The target is an ACT domain-containing protein from Archaea.

Target sequence: MTADSETKEIKITPVGLDEQRKPIKLRITMEDAPGSLAKIASTFGSLGISLMYGESVIIEKEKKAMWTVISPTPDISLDELEQKLKDEGDALNVEVVPL

Starting nanobody, numbered sequentially along the chain: EVQLQASGGGLVQAGGSLRLSCAASGRTYDSLLMAWFRQAPGKEREFVTAINLFGGGTSYTDSVKGRFTISRDNAKNTVYLEMNSLKPEDTAVYYCATSHRFLMGKPPPPELFDYWGQGTQVTVSS

All structures and effects on binding come from a computer model, and none has been measured.

The first trial changes E to S at position 111, in the binder's CDR3, where the glutamate has no steady contact with the target. Upon this mutation, the complex is predicted to form about as readily as before. The serine finds no lasting partner either, and despite small contact shifts in CDR1, the starting design remains the parent sequence.

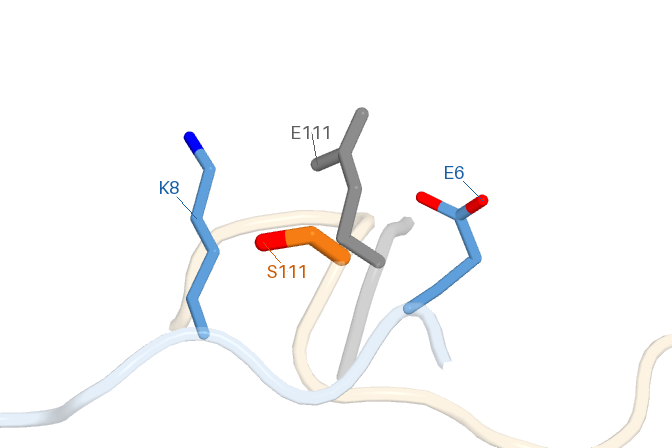
E to S at position 111 near target E6 and K8, with the old side chain gray, the new one orange and target residues blue. Each close-up shows one of several predicted models, with close polar atoms joined by dashes; the discussion ignores those that don't recur across predictions.

Trial 2 changes F to L at position 54 in CDR2 and M to E at position 104 in CDR3. F54 rests on the target's helical A41, while M104 packs against target M52 and shares a backbone hydrogen bond with it. The predicted consequence is preserved binding. The leucine touches target L37 and W67 as well as A41, and the glutamate keeps both interactions with M52, plausibly because backbone pairing needs no particular side chain. The parent sequence is unchanged.

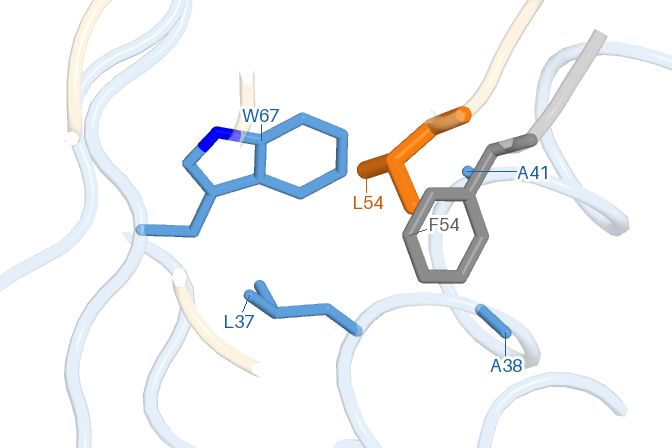
F to L at position 54, with target L37, A38, A41 and W67.

For trial 3, consider those same two mutations plus L to H at position 32 in CDR1, where the leucine lies against target L37, G54, E55 and W67. Relative to the parent sequence, predicted affinity is raised. H32 packs on L37 and W67 and adds a hydrogen bond to W67, while binder L54 touches the same two residues. Since the other two mutations are neutral as a pair, the histidine looks responsible, at least in their company. Its ring probably suits this spot because it can both pack and hydrogen bond. All three mutations are carried forward.

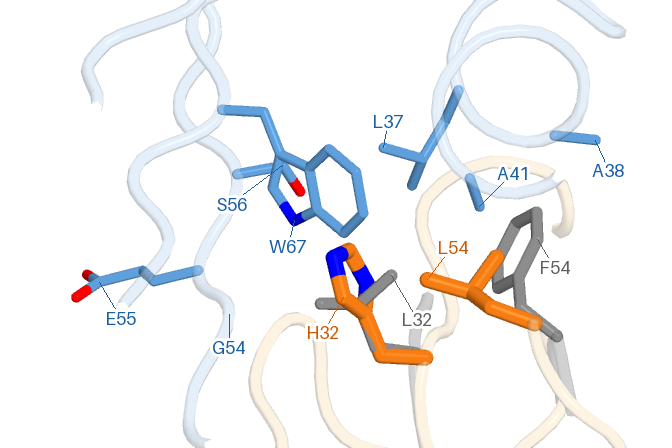
L to H at position 32 and F to L at position 54, with target L37, A41, G54, E55 and W67.

Trial 4 changes H to V at position 100 and F to M at position 102, both in CDR3. H100 packs on target E55 and pairs its backbone with S56. F102 pairs with the backbone of target G54 and covers L51, Y53 and G54. Predicted affinity for this variant goes down sharply, and it is dropped. The model cannot place it with confidence, so there are no new contacts to read. Either mutation could upset the way CDR3 lies along the target's strand.

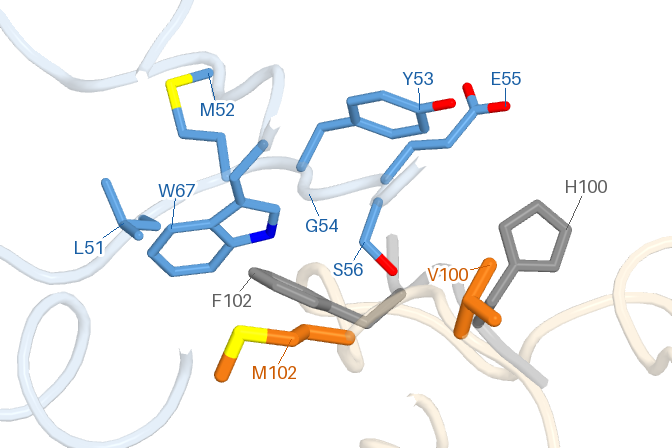
H to V at position 100 and F to M at position 102, overlaid on the parent pose beside target residues L51 through S56.

Trial 5 combines Y to F at position 29 in CDR1 with F to K at position 102. Y29 hydrogen bonds to target D32 and packs along the D32, A33 and P34 loop, while F102 sits on the strand. In this model, the pair appears to leave the binder much worse at binding the target. No reliable pose emerges, and neither is kept. Losing the tyrosine hydroxyl may cost a hydrogen bond, and lysine puts a charge where a ring was packed, but the two effects cannot be separated.

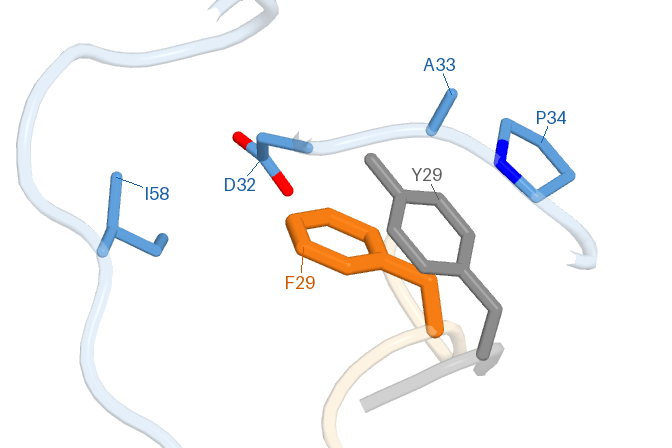
Y to F at position 29, overlaid on the parent pose with target D32, A33, P34 and I58.

Trial 6 changes L to I at position 103, a CDR3 residue resting on target Y53. Of the two sequences, the better predicted binder is the parent, which stays. The isoleucine still touches Y53 and also reaches I10, so the contacts do not explain the loss. Branching next to the backbone may fit this loop less comfortably.

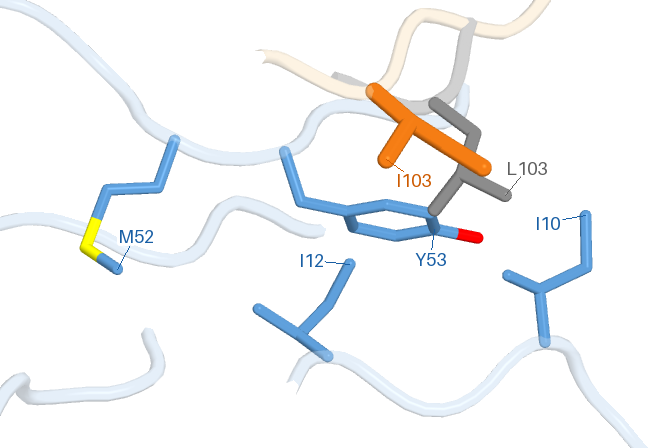
L to I at position 103, with target I10, I12, M52 and Y53.

Trial 7 pairs S to L at position 31 in CDR1 with E to S at position 111. Neither old residue has a steady target contact. With these mutations, the complex is predicted to form more readily. S111 now packs on target T7 and hydrogen bonds to its backbone. L31 finds no steady partner, though neighboring H32 trades its contact with target L37 for one with G54. The serine alone was neutral in the starting design, so L31 may help indirectly, but it is never tested alone. Both join the parent sequence.

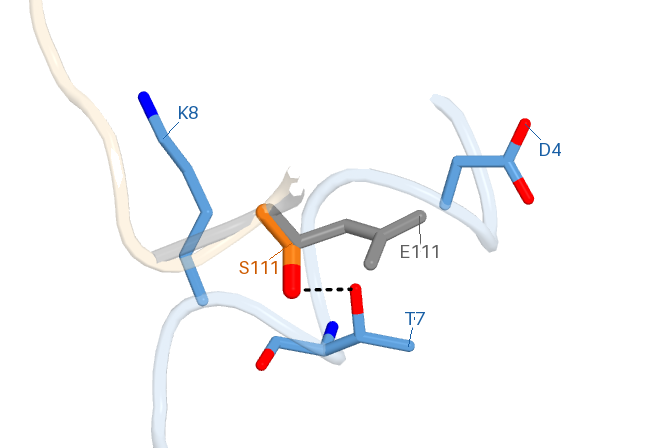
E to S at position 111, with the old binder overlaid on the new pose near target D4, T7 and K8.

Trial 8 changes F to M at position 113 in CDR3, where the ring only grazes target K8. The computed consequence is essentially unchanged binding. Methionine makes no steady contact, suggesting that the brush with K8 matters little. The parent sequence keeps its phenylalanine.

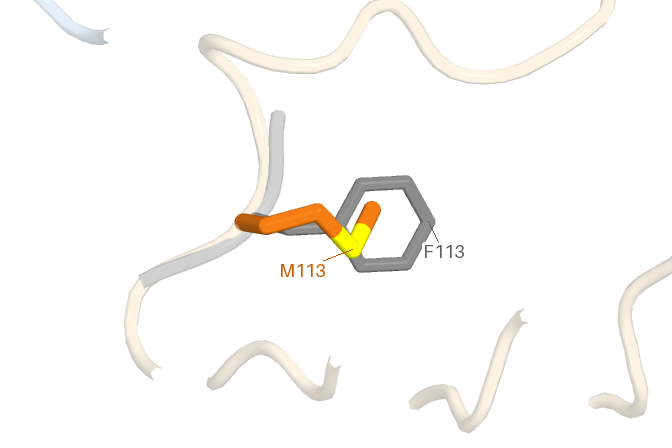
F to M at position 113, with no target residue close enough to draw.

In trial 9, consider H to Y at position 32 and R to W at position 101 in CDR3. H32 lies against target G54, S56 and W67 and hydrogen bonds to W67. R101 packs on target K8 and E55 and hydrogen bonds to the K8 backbone. Predicted affinity is greatly lowered relative to the parent sequence, which is retained. The variant has no dependable pose. Either bulky ring could crowd the strand, and tryptophan also gives up a positive charge beside the acidic E55.

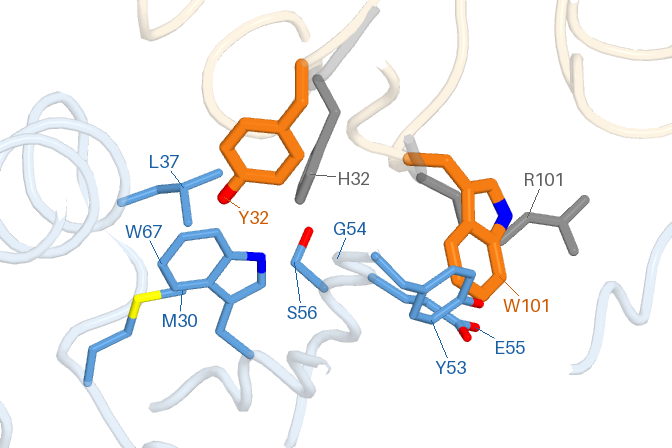
H to Y at position 32 and R to W at position 101, overlaid on the parent pose with target Y53, G54, E55, S56 and W67.

Trial 10 changes R to K at position 27 in CDR1 and L to P at position 103. R27 forms a salt bridge with target D32 and leans on I58, while L103 now packs on target I10 and I12. Predicted affinity falls steeply, and the variant is set aside. Its placement is uncertain. Lysine keeps the charge, though with a different reach, whereas proline restricts the backbone between two strand-pairing residues. That makes proline the likelier culprit, without proving it.

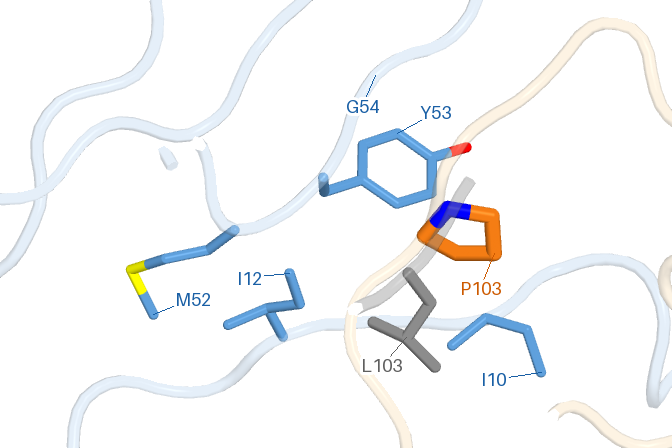
L to P at position 103, overlaid on the parent pose with target I10, I12, M52, Y53 and G54.

Trial 11 changes H back to L at position 32, H to N at position 100 and R to G at position 101. These residues supply hydrogen bonds to target W67, S56 and K8, respectively. In this model, the binder appears far worse at binding, so the parent sequence stands. No convincing complex forms. Reverting position 32 presumably gives back its earlier gain, and glycine may loosen CDR3 while removing the arginine's packing.

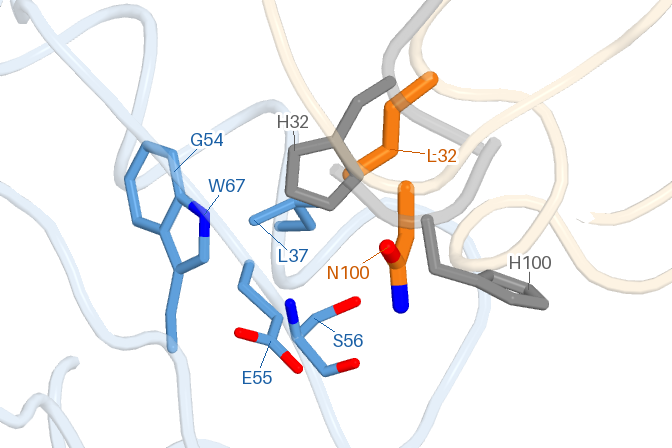
H to L at position 32 and H to N at position 100, overlaid on the parent pose with target L37, G54, E55, S56 and W67.

Trial 12 changes L to I at position 112, a CDR3 residue in marginal contact with target I10. Between parent and variant, the model favors the parent as a binder, and the leucine stays. Isoleucine actually packs more definitely on I10, so the contacts leave this loss unexplained.

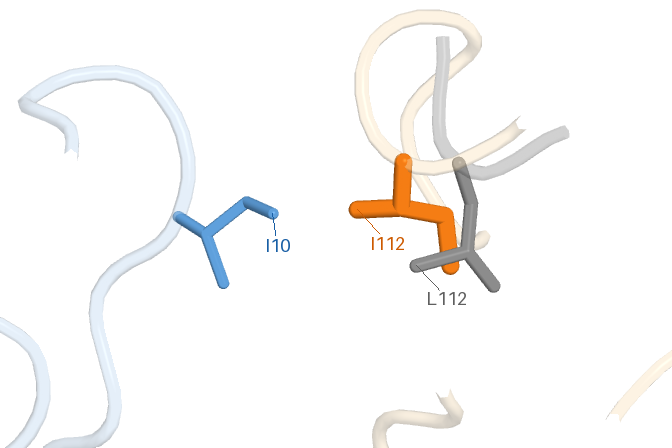
L to I at position 112, with target I10.

Trial 13 changes R to L at position 101, which contacts target K8 and E55, and L to Y at position 103, which contacts target I10 and I12. Upon these mutations, the complex is predicted to form far less readily, and both are discarded. The model settles on no trustworthy pose. Leucine cannot offer arginine's charge or side-chain hydrogen bonds, and tyrosine may be too large for its site; either could be enough.

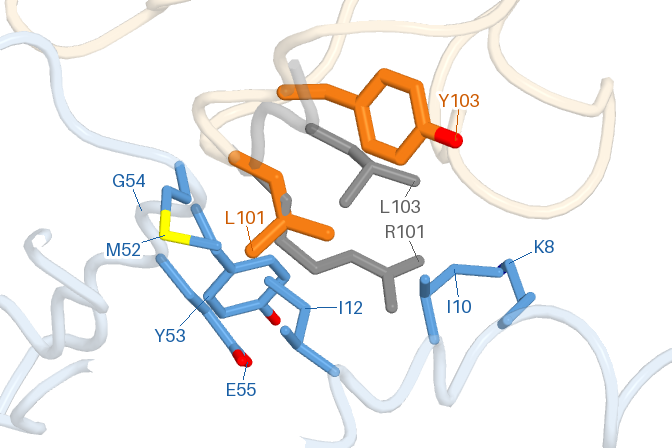
R to L at position 101 and L to Y at position 103, overlaid on the parent pose with target K8, I10, I12, Y53 and E55.

Trial 14 changes D to E at position 30 in CDR1 and F to A at position 113. D30 lightly brushes target L37 and S56, and F113 does the same to K8. The predicted consequence is greatly weakened binding, so neither is adopted. E30 makes a backbone hydrogen bond with S56 and packs on target I58, but it brings its negative charge near target D32, and binder R27 loses its contact with I58. Repulsion is one plausible cause. A113 has no steady target contact, and although methionine is tolerated there, alanine may be too small to support the loop.

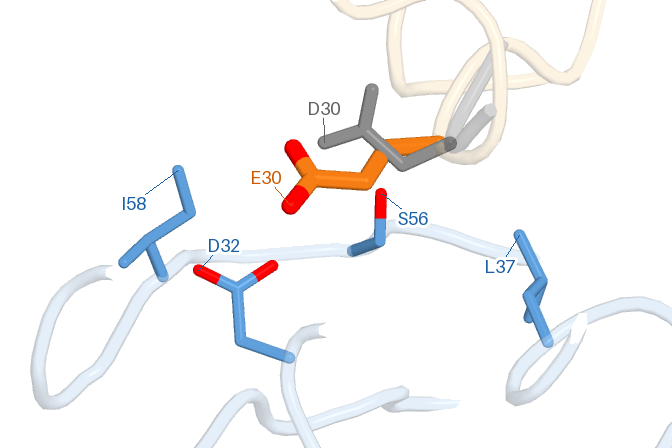
D to E at position 30, with target D32, L37, S56 and I58.

For trial 15, consider R to S at position 101, F to L at position 102 and L to Y at position 112. The first two lie along the target strand from L51 to E55, and L112 just reaches target I10. Relative to the parent sequence, modelled affinity is much lower, and the variant goes no further. It cannot be positioned reliably. Shrinking two adjacent side chains probably strips packing from the strand, though the tyrosine may contribute too.

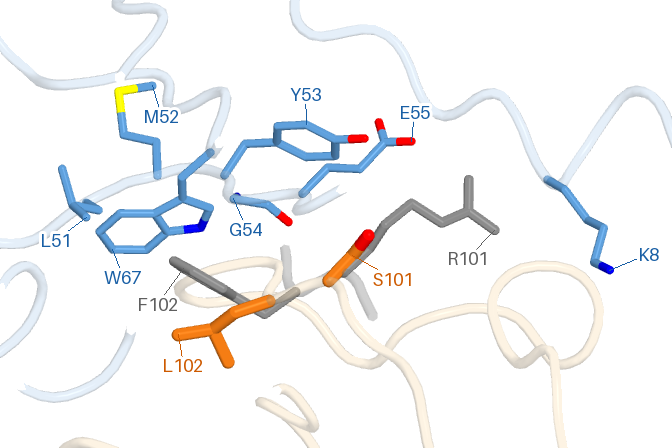
R to S at position 101 and F to L at position 102, overlaid on the parent pose with target K8, L51, Y53, G54 and E55.

Trial 16 changes Y to W at position 29, D to P at position 30 and S to T at position 111. Y29 hydrogen bonds to target D32 and packs on A33 and P34, D30 skims L37 and S56, and S111 hydrogen bonds to the T7 backbone. Predicted affinity goes down, leaving the parent sequence in place. W29 moves onto target L37, I58 and A65, P30 packs on S56 with a backbone hydrogen bond, and T111 shifts to K8. The new packing apparently does not repay the lost bonds to D32 and T7, though no single mutation can be blamed.

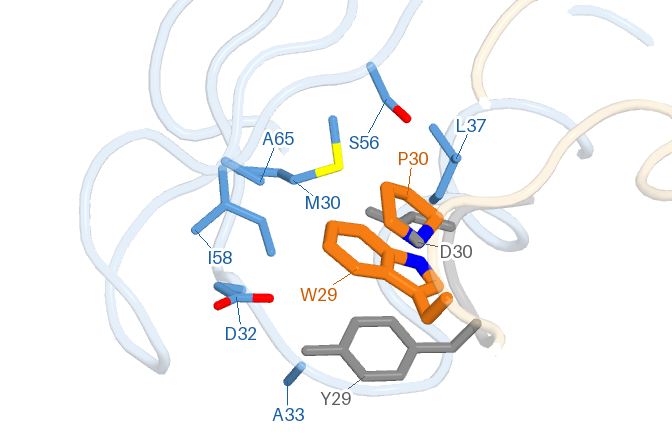
Y to W at position 29 and D to P at position 30, with target D32, A33, L37, S56, I58 and A65.

Trial 17 changes G to S at position 55 in CDR2, a glycine with no steady target contact. In this model, the mutation appears to leave the binder better at binding the target, and it is carried forward. The serine has no steady contact either, so the interface offers no direct explanation. It may stiffen the loop that presents binder L54.

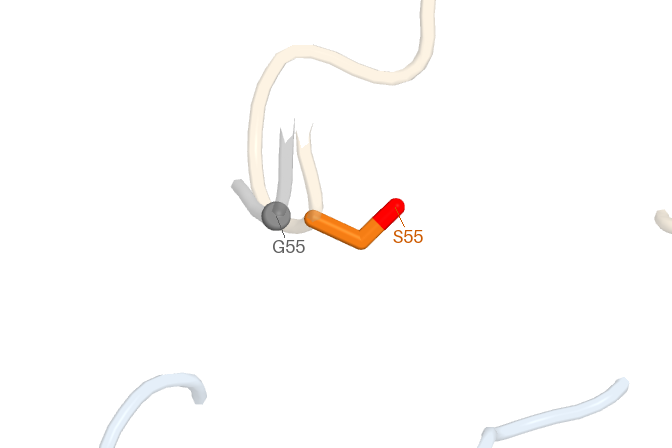
G to S at position 55, with no target residue close enough to draw.

Trial 18 changes Y to F at position 29, F to R at position 102 and E back to M at position 104. Y29 holds the target's D32 loop, while F102 and E104 pair with the backbones of target G54 and M52. Of the two sequences, the parent is by far the better predicted binder and is kept. The variant yields no credible pose. Methionine at 104 is compatible with the starting complex, so suspicion falls on the missing hydroxyl at 29 or the charge at 102.

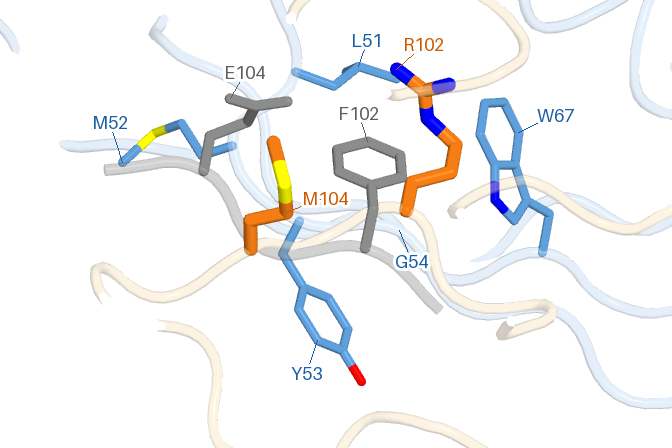
F to R at position 102 and E to M at position 104, overlaid on the parent pose with target L51, M52, Y53, G54 and W67.

The best design overall is the one from trial 17. It has a confidently modelled interface and is predicted to bind far better than the start, with L31, H32, L54, S55, E104 and S111 as its new residues.

Final sequence: EVQLQASGGGLVQAGGSLRLSCAASGRTYDLHLMAWFRQAPGKEREFVTAINLLSGGTSYTDSVKGRFTISRDNAKNTVYLEMNSLKPEDTAVYYCATSHRFLEGKPPPPSLFDYWGQGTQVTVSS

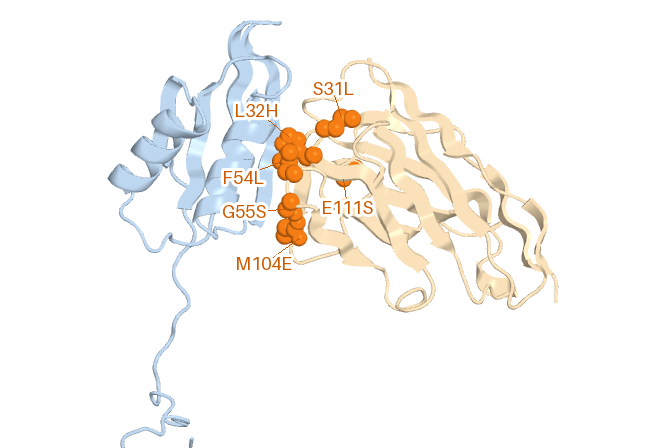
The final complex, with the target pale blue, the binder pale orange and the side chains that differ from the start as orange spheres.

For this target, the predictions favor a CDR3 that runs along the exposed strand, with binder positions 100, 102 and 104 pairing with the backbones of target S56, G54 and M52. They favor keeping H100, R101 against target E55, the F102 ring over target L51, Y53 and G54, and leucine at 103. Every variant altering positions 100 to 103 fares worse, although only 103 is changed in isolation. Position 104 accepts methionine or glutamate.

In CDR1, the model prefers a positive R27 and a hydrogen-bonding Y29 facing target D32, and a compact polar ring, H32, bonding to target W67. In CDR2, position 54 suits a hydrophobic side chain, leucine or phenylalanine, against the target helix at A41. Serine at 55, and L31 together with S111, are also favored despite having no steady contacts in the final complex.

The predictions argue against isoleucine at 103 or 112 and, less certainly because these come in combinations, against charge at 102, proline or tyrosine at 103, larger rings at 29 or 32, and a longer acidic side chain reaching toward target D32. Extra contacts alone are a poor guide, since several variants gain packing and still lose predicted affinity.